Q: The target is a surface antigen domain-containing protein, possibly just one domain of it: MSFEKPKNALLTRCVRAMSPLLLLTGMTAAQASNLNFLNDTPMSYIKKPDMDSIKVALTDVLNTKKDGETTQWTNKGTGNSVKIDAAMTPESTSHEGSKTCRNVAVVLSAKGQSMNLHPRFCGTGKTDWALQKR

The starting binder is a nanobody: QVKLEESGGGLVQAGGSLRLSCAASGRTDSILAVGWFRQTPGKERELVAAIFWLLDVTHYADSVKGRFTISRDNAKSTVYLQMNSLKPEDTAVYYCAARPFGSSPLYWGPGTQVTVSS

Predicted complex (target, then binder):
């Protein structure tokens, strides 16, 4: 008998049972579109004034600190309500023609989390340090 | 403002390789991170890989780990996606996107088509 469709009642139940799960999938896609995985790292709290401040401190480290010497930085006075700290330690220094290159260990901390960073910088004077690719 | 421009897409056979480039111009000193996303018709964009602009911190989707590598050349203001061992399911429009400091909307490139044939 062609107009009896008991399968529709079962499909209707499956659709109702799955409705809460379908709503959750939309939230996952939105997170990926916004690079939300960054929200759980100290980098996610950095604002432009913090970055400007740490660049000044890092330039001083690159110009004046020995390999193995650790300098502490904090974002006090930048207007960011989240406290951010960095420990910066030059690891190695090399001379490549007219350029000096330095690897620097940076331990960046915020909100009870930390991350370890190992940027490399090269420059010829005290104001031209440029981040290198690794 | 940041402007992004992808290149390097095209047609490639399964098992082959492509390298995508994302060149950034404008206020590139305002960028925190760059990501590669991909989209097939009828689906949402999905994150493929991301890198912090100034750092060596990377992230990959599980579906591309071990096959794709994200890298940067900050002197050229460019982020690369090296895609190896390509599969037909990697076929998509690939977009680069930049996340600025302090955050708000991502800056998006116009996209580049990658087609992987069997």
């Amino acid at each position: 008998m062609s107009f009896e469709k008991p399968k529709n009642a079962l499909l209707t139940r499956c659709v109702r049972a799955m409705s809460p799960l379908l709503l959750l999938t939309g939230m996952t896609a939105a997170q990926a579109s916004n690079l939300n995985f960054l929200n759980d790292t100290p980098m996610s709290y950095i604002k432009k004034p913090d970055m400007d401040s740490i660049k000044v401190a890092l330039t001083d480290v690159l110009n004046t600190k020995k390999d193995g010497e650790t300098t502490q930085w904090t974002n006090k006075g930048t207007g960011n309500s989240v406290k951010i700290d960095a420990a910066m330690t030059p690891e190695s220094t090399s001379h490549e023609g007219s350029k000096t290159c330095r690897n620097v260990a940076v331990v960046l901390s915020a909100k009870g989390q930390s991350m370890n960073l190992h940027p490399r910088f090269c420059g010829t004077g005290k104001t031209d340090w440029a981040l290198q690719k690794r | 403002q940041v402007k992004l421009e992808e290149s390097g897409g095209g047609l490639v056979q399964a098992g082959g390789s492509l390298r995508l480039s994302c060149a950034a111009s404008g206020r590139t000193d305002s960028i925190l991170a760059v990501g590669w996303f991909r989209q097939t018709p009828g689906k949402e964009r999905e994150l493929v890989a991301a890198i912090f602009w100034l750092l060596d911190v990377t992230h990959y989707a599980d579906s591309v780990k071990g096959r794709f590598t994200i890298s940067r050349d900050n002197a050229k203001s460019t982020v690369y996606l090296q895609m190896n061992s390509l599969k037909p399911e990697d076929t998509a429009v690939y977009y680069c996107a930049a996340r600025p400091f302090g955050s708000s909307p991502l800056y998006w490139g116009p996209g580049t088509q990658v087609t992987v044939s069997s």

How does it sit on the target?

A: It has no reliably predicted placement. All structures and binding effects here are computed, not measured, and could be mistaken. Numbering runs sequentially along each chain, with no antibody scheme. Each trial mutates the binder and is compared with the baseline, the best design so far.

Q: Binder L54 in CDR2 and F101 in CDR3 have no known partners. True or false: L54I/F101W strengthens predicted binding.

A: False; it is essentially unchanged. Reshaping one hydrophobic side chain and enlarging another leaves the placement uncertain, and neither mutation stays.

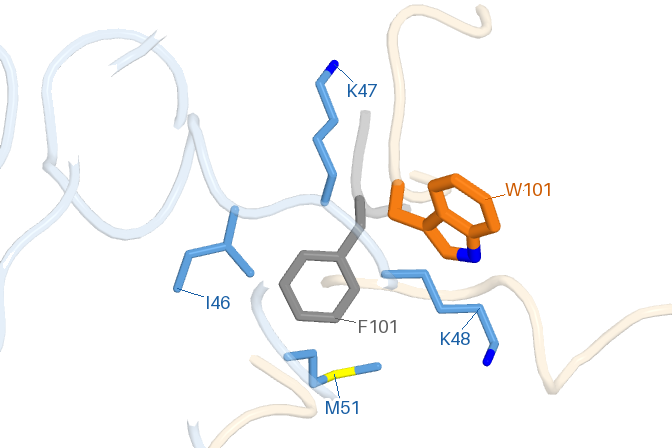
F101W beside target I46, K47, K48 and M51, with the old side chain gray, the new one orange and target residues blue. Only one of the repeated predictions is pictured each time, with dashes for its possible hydrogen bonds; some don't hold up in repeat predictions, and the text doesn't count them.

Q: L55Y/V57Y puts tyrosines at two CDR2 positions whose contacts are also unknown. Tighter or looser in the prediction?

A: Neither, really. The rings bring no dependable docking, so the starting design remains the baseline.

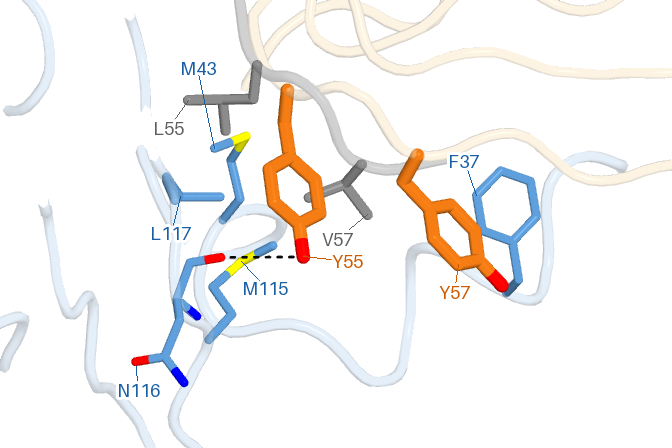
L55Y/V57Y with target F37, M43, M115 and L117.

Q: D56W replaces a CDR2 aspartate with no established partner. What is the predicted verdict?

A: Favourable; binding goes up. The nanobody now docks credibly, with W56 against target L131, Q132 and K133. A broad ring probably covers the leucine and neighbouring side-chain carbons better than a small, charged group. D56W enters the baseline.

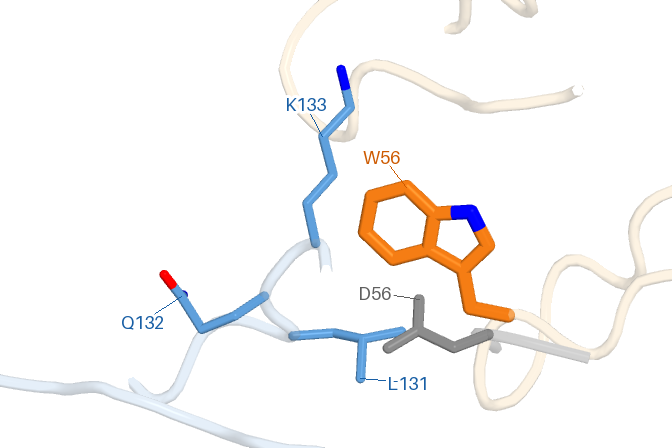
D56W near target L131, Q132 and K133, with the old binder laid onto the new pose.

Q: Binder L32 in CDR1 grazes target M43 and I46. True or false: L32F improves modelled binding.

A: False; it stays about level. The ring rests more fully on both residues, but extra hydrophobic contact here apparently buys little, and it is dropped.

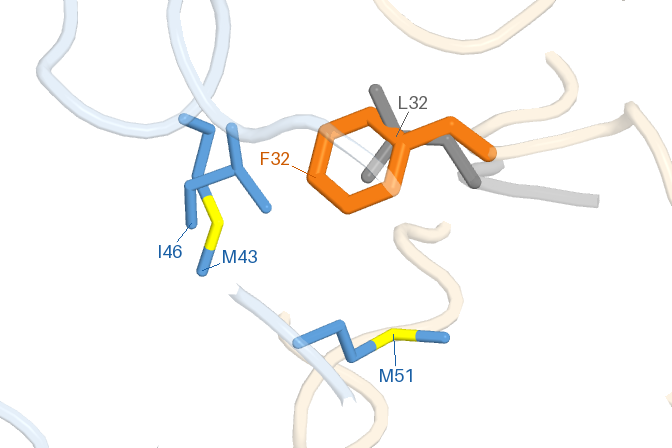
L32F with target M43, I46 and M51.

Q: Binder F52 in CDR2 lies against target F37, L38 and M43. Is binding predicted to be tighter or looser after F52Y?

A: Looser. Y52 keeps L38 and M43 but loses F37. The binder shifts, its A33 and L55 gaining contacts while its L54 and V57 leave target M43. The added hydroxyl may fit this nonpolar patch poorly, so F52 stays.

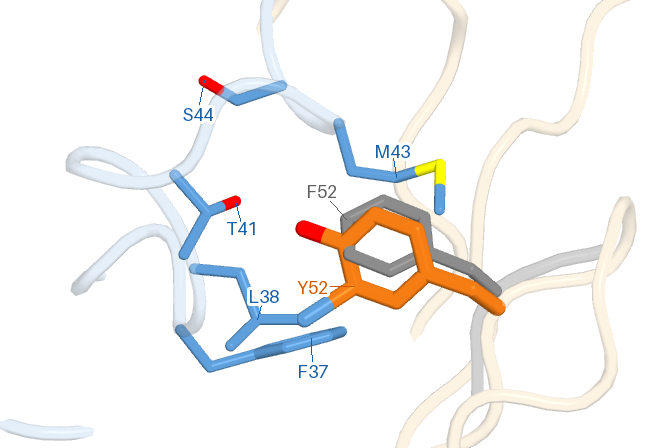
F52Y among target F37, L38, T41, M43 and S44.

Q: Binder D29 in CDR1 brushes target K48, while F101 covers target I46, K47, K48 and M51. How does D29P/F101G fare in the prediction?

A: Favourably; binding rises and both mutations are kept. P29 has no lasting partner, but G101 makes a backbone-to-backbone hydrogen bond with target K48. In the shifted pose, binder L32 settles onto target K47, K48 and M51. Removing the ring may let the backbone approach, though this trial cannot divide the credit.

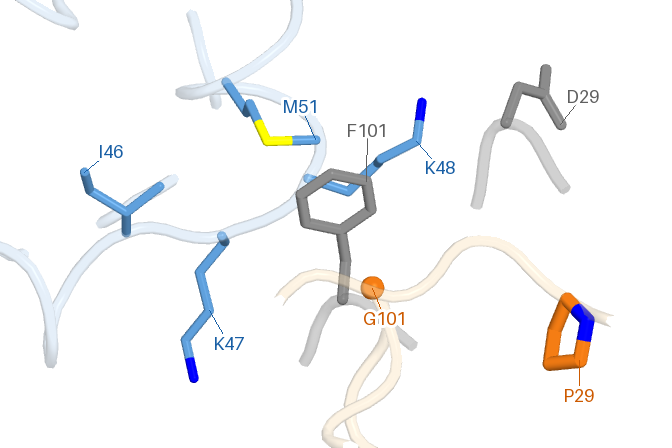
D29P/F101G with target I46, K47, K48 and M51.

Q: Binder S104 in CDR3 makes no consistent target contact. True or false: S104R strengthens computed binding.

A: False; it gets much weaker, and the binder loses its reliable placement. The contacts don't explain why, although a long, charged side chain might disturb the loop. The baseline holds.

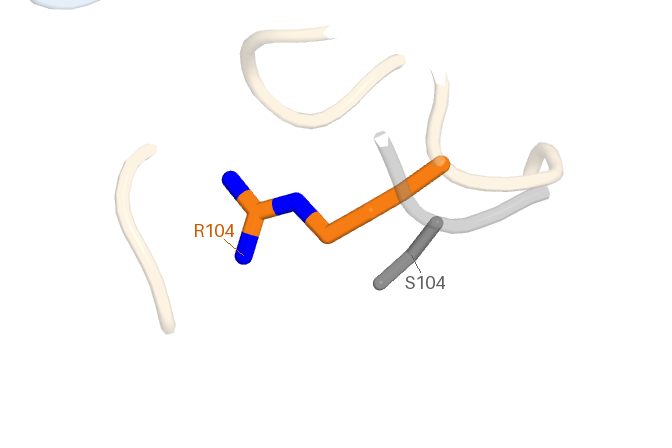
S104R laid onto the earlier design's pose, with no target residue close enough to draw.

Q: Binder V57 rests on target M43 and L117. Tighter or looser predicted binding with V57P?

A: Looser, so valine stays. Proline touches the same residues, but the pose shifts. Its constrained backbone may be awkward in this version of CDR2.

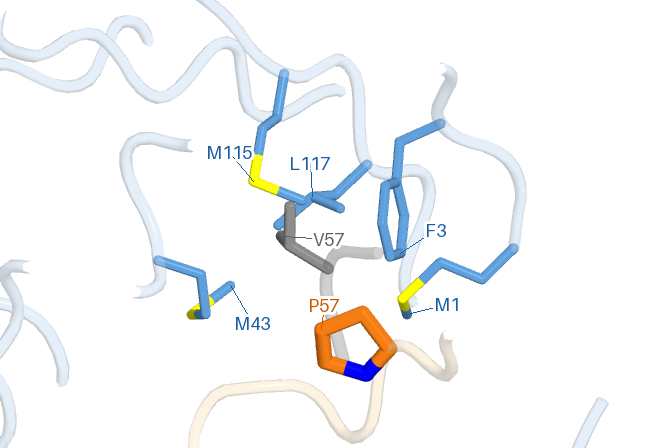
V57P with target M43, M115 and L117.

Q: Binder L32 now leans on target K47, K48 and M51, and S104 remains free. What verdict does the model give L32N/S104R?

A: Unfavourable; binding goes down. In a different pose, N32 hydrogen-bonds to the backbone of target S44 and I46, while R104 finds no stable partner. Arginine is suspect given its result alone, but the pair is discarded together.

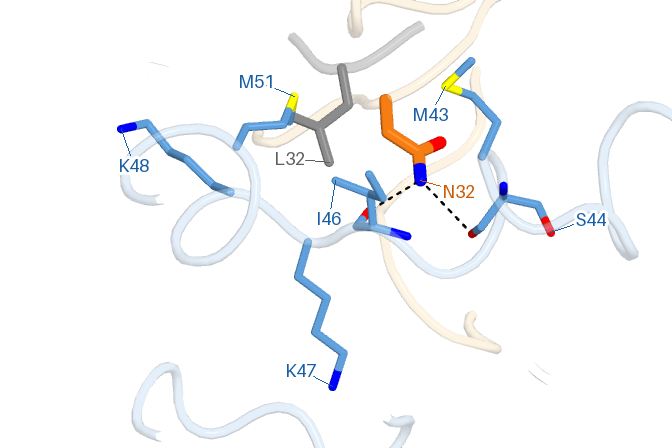
The L32N site with target M43, S44, I46, K47, K48 and M51.

Q: V57P/S104R changes the valine on target M43 and L117 along with that free serine. True or false: predicted binding improves.

A: False; it weakens. The binder docks differently, with P57 on target K133 and R104 unengaged. Each mutation hurts this baseline alone, and pairing them rescues neither.

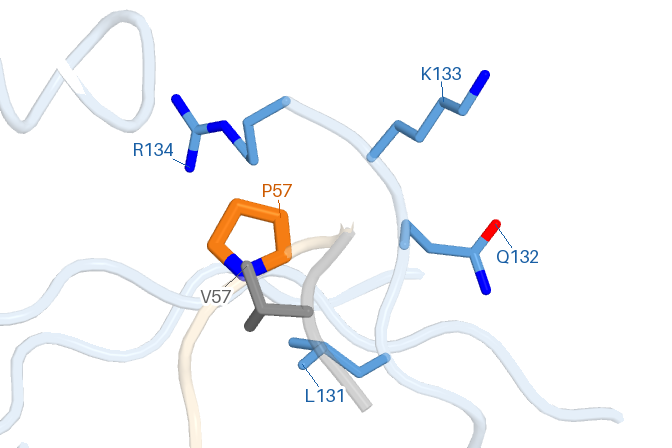
V57P near target L131, Q132, K133 and R134, with the old binder laid onto the new pose.

Q: L32N alone replaces the leucine on target K47, K48 and M51. Is modelled binding tighter or looser?

A: Tighter, and L32N joins the baseline. The binder takes a different pose, where N32 hydrogen-bonds to the backbone of target M43, S44 and I46 and nestles against I46. An amide can satisfy exposed backbone groups as leucine and phenylalanine cannot, which likely explains the gain. It also points to S104R as the liability in their pairing.

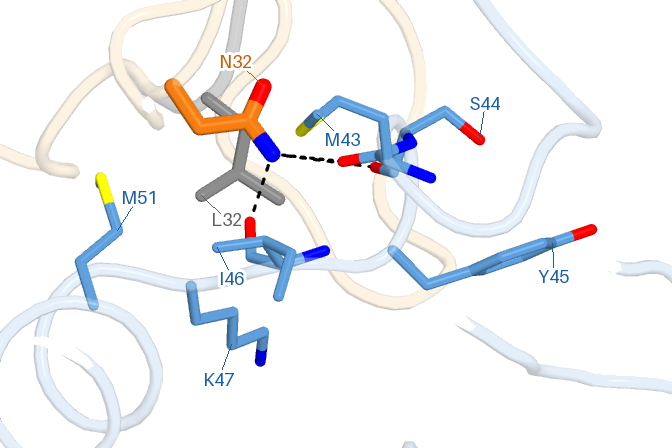
L32N beside target M43, S44, Y45 and I46, with the old binder laid onto the new pose.

Q: Binder G101 now skims target S44 through K47. What is the computed verdict on restoring the ring with G101F?

A: Unfavourable; binding falls. F101 regains target I46, K47, K48 and M51, but the pose shifts. Binder N32 loses its hold on target I46, and binder F52 leaves target L38. The ring seems to compete with the asparagine for this stretch, so glycine stays.

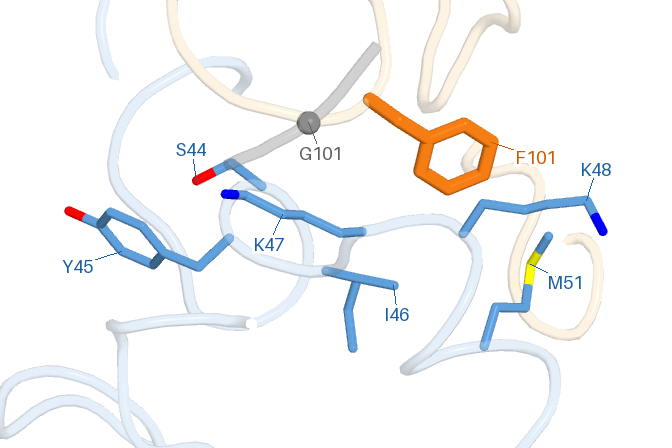
G101F with target I46, K47, K48 and M51.

Q: In CDR1, P29 has no regular partner, S30 rests on target K48, and A33 just reaches target L38. True or false: P29D/S30D/A33L strengthens predicted binding.

A: True, it improves, and all three carry forward. Both aspartates lightly touch target K48, and L33 presses on target L38. As the pose shifts, binder framework L47 also meets L38, and binder H59 hydrogen-bonds to target N34. Better hydrophobic filling and attraction to the lysine are both plausible, but neither is isolated.

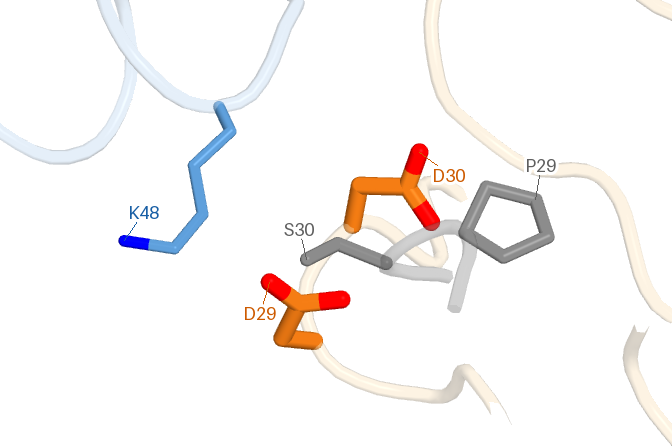
P29D/S30D near target K48, with the old binder laid onto the new pose.

Q: Binder V34 in CDR1 and S104 lack steady partners, while V57 sits on target M43 and L117. Tighter or looser for V34T/V57P/S104R, as predicted?

A: Looser, so none is kept. P57 retains the valine's partners, and T34 and R104 find none. Some contacts appear elsewhere, but binder L47 leaves target N34 and L38, and binder F52 leaves target S44. No single mutation can be blamed.

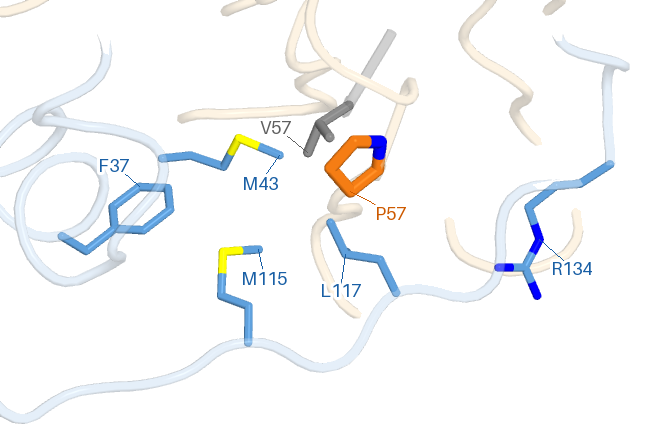
The V57P site with target F37, M43, M115 and L117.

Q: Binder D30 is only just in touch with target K48. What is the predicted verdict on D30S?

A: Neutral; binding is flat, and D30 stays. Serine grazes target K48 and M51. The charge at this position appears dispensable, suggesting the earlier gain owes more to P29D or A33L.

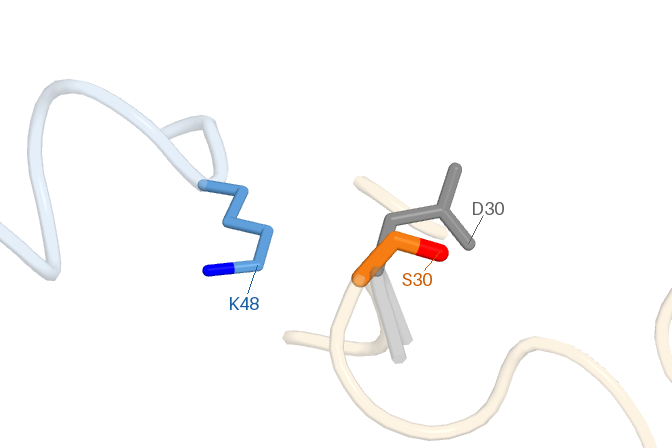
D30S beside target K48.

Q: Binder W53 in CDR2 brushes target M51, V57 lies on target M43 and L117, and S104 is free. True or false: W53T/V57P/S104R improves modelled binding.

A: False; it is about the same, and the baseline stands. T53 still brushes M51, P57 adds target M115, and R104 stays unengaged. Binder L54 and L55 gain target K55 and L117 respectively, while binder H59 loses its hydrogen bond. These changes may cancel, and the cost of V57P and S104R seems to depend on context.

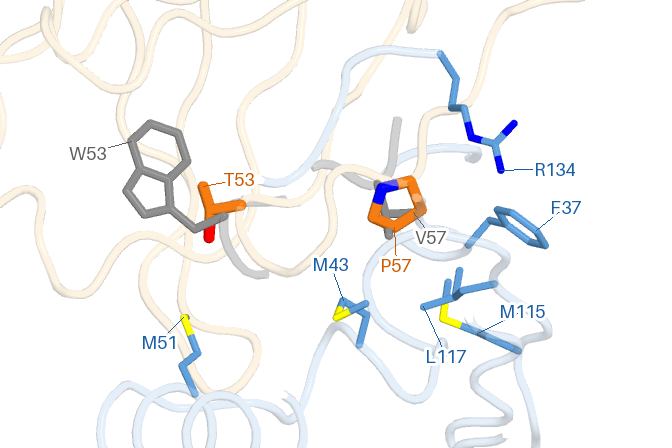
W53T/V57P with target M43, M51, M115 and L117.

Q: Binder W53 grazes target M51, W56 covers target L131, and G101 skims target I46 and K47. Is W53T/W56G/G101F expected to bind tighter or looser?

A: Looser, and it is set aside. T53 sits closer on M51, but G56 hardly reaches L131. F101 spreads over target I46, K47, K48 and M51, and binder N32 again loses its hydrogen bond to I46. Removing one ring and restoring the other could both contribute.

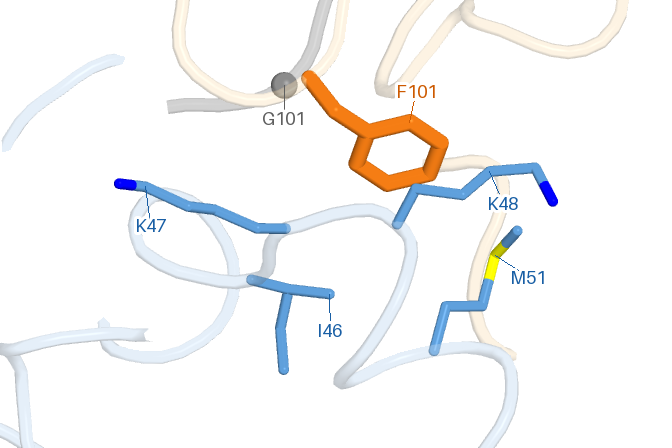
The G101F site with target I46, K47, K48 and M51.

Q: Binder W56 lies on target L131, and R99 in CDR3 hydrogen-bonds to target N39 and the L38 backbone. What verdict does the prediction give W56F/R99Y?

A: Favourable; binding goes up, making this the baseline. F56 keeps L131, while Y99 lies against target L38 and S44 and hydrogen-bonds to the S44 backbone. The pose shifts, bringing binder L33, L47 and A50 onto target F37, though binder H59 loses its bond to target N34. Tyrosine's mix of ring and hydroxyl may suit this site, but neither mutation is tested alone.

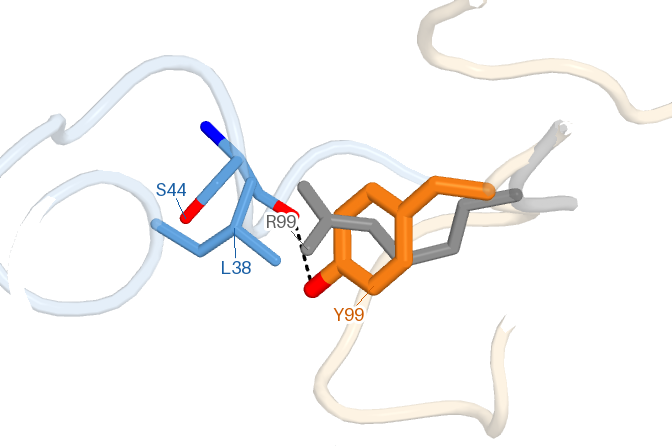
R99Y with target L38 and S44, with the old binder laid onto the new pose.

Q: Which design is best overall?

A: That one, carrying S30D/L32N/A33L/D56F/R99Y/F101G relative to the start. It has a confidently modelled interface and is predicted to bind far better than the starting nanobody.

Its sequence is: QVKLEESGGGLVQAGGSLRLSCAASGRTDDINLVGWFRQTPGKERELVAAIFWLLFVTHYADSVKGRFTISRDNAKSTVYLQMNSLKPEDTAVYYCAAYPGGSSPLYWGPGTQVTVSS

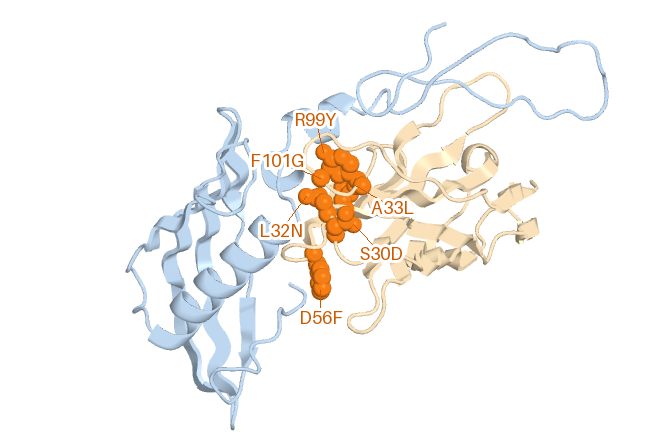
The final complex, with the target pale blue, the binder pale orange and side chains that differ from the start as orange spheres.

Q: What does this target want from a binder?

A: The predictions favor hydrophobic coverage combined with hydrogen bonds to exposed backbone. Binder L33, L47, A50 and H59 gather around target F37, with L33 also on L38. Binder F52, L54 and V57 surround target M43, and binder W53 and L54 cover target M51. Binder L55 meets target P119 and F121, and an aromatic at binder position 56 suits target L131.

The target stretch from M43 to I46 favors polar partners: binder N32 bonds to the M43 and I46 backbone, and binder Y99 and G102 to that of S44. Glycine at binder position 101 appears to leave room for this arrangement.

On the binder, the predictions argue against a bulky ring at 101, a hydroxyl on F52 and, in most settings tried, proline at 57 or arginine at 104. Extra hydrophobic bulk at 32 and negative charge at 30 offer little predicted benefit.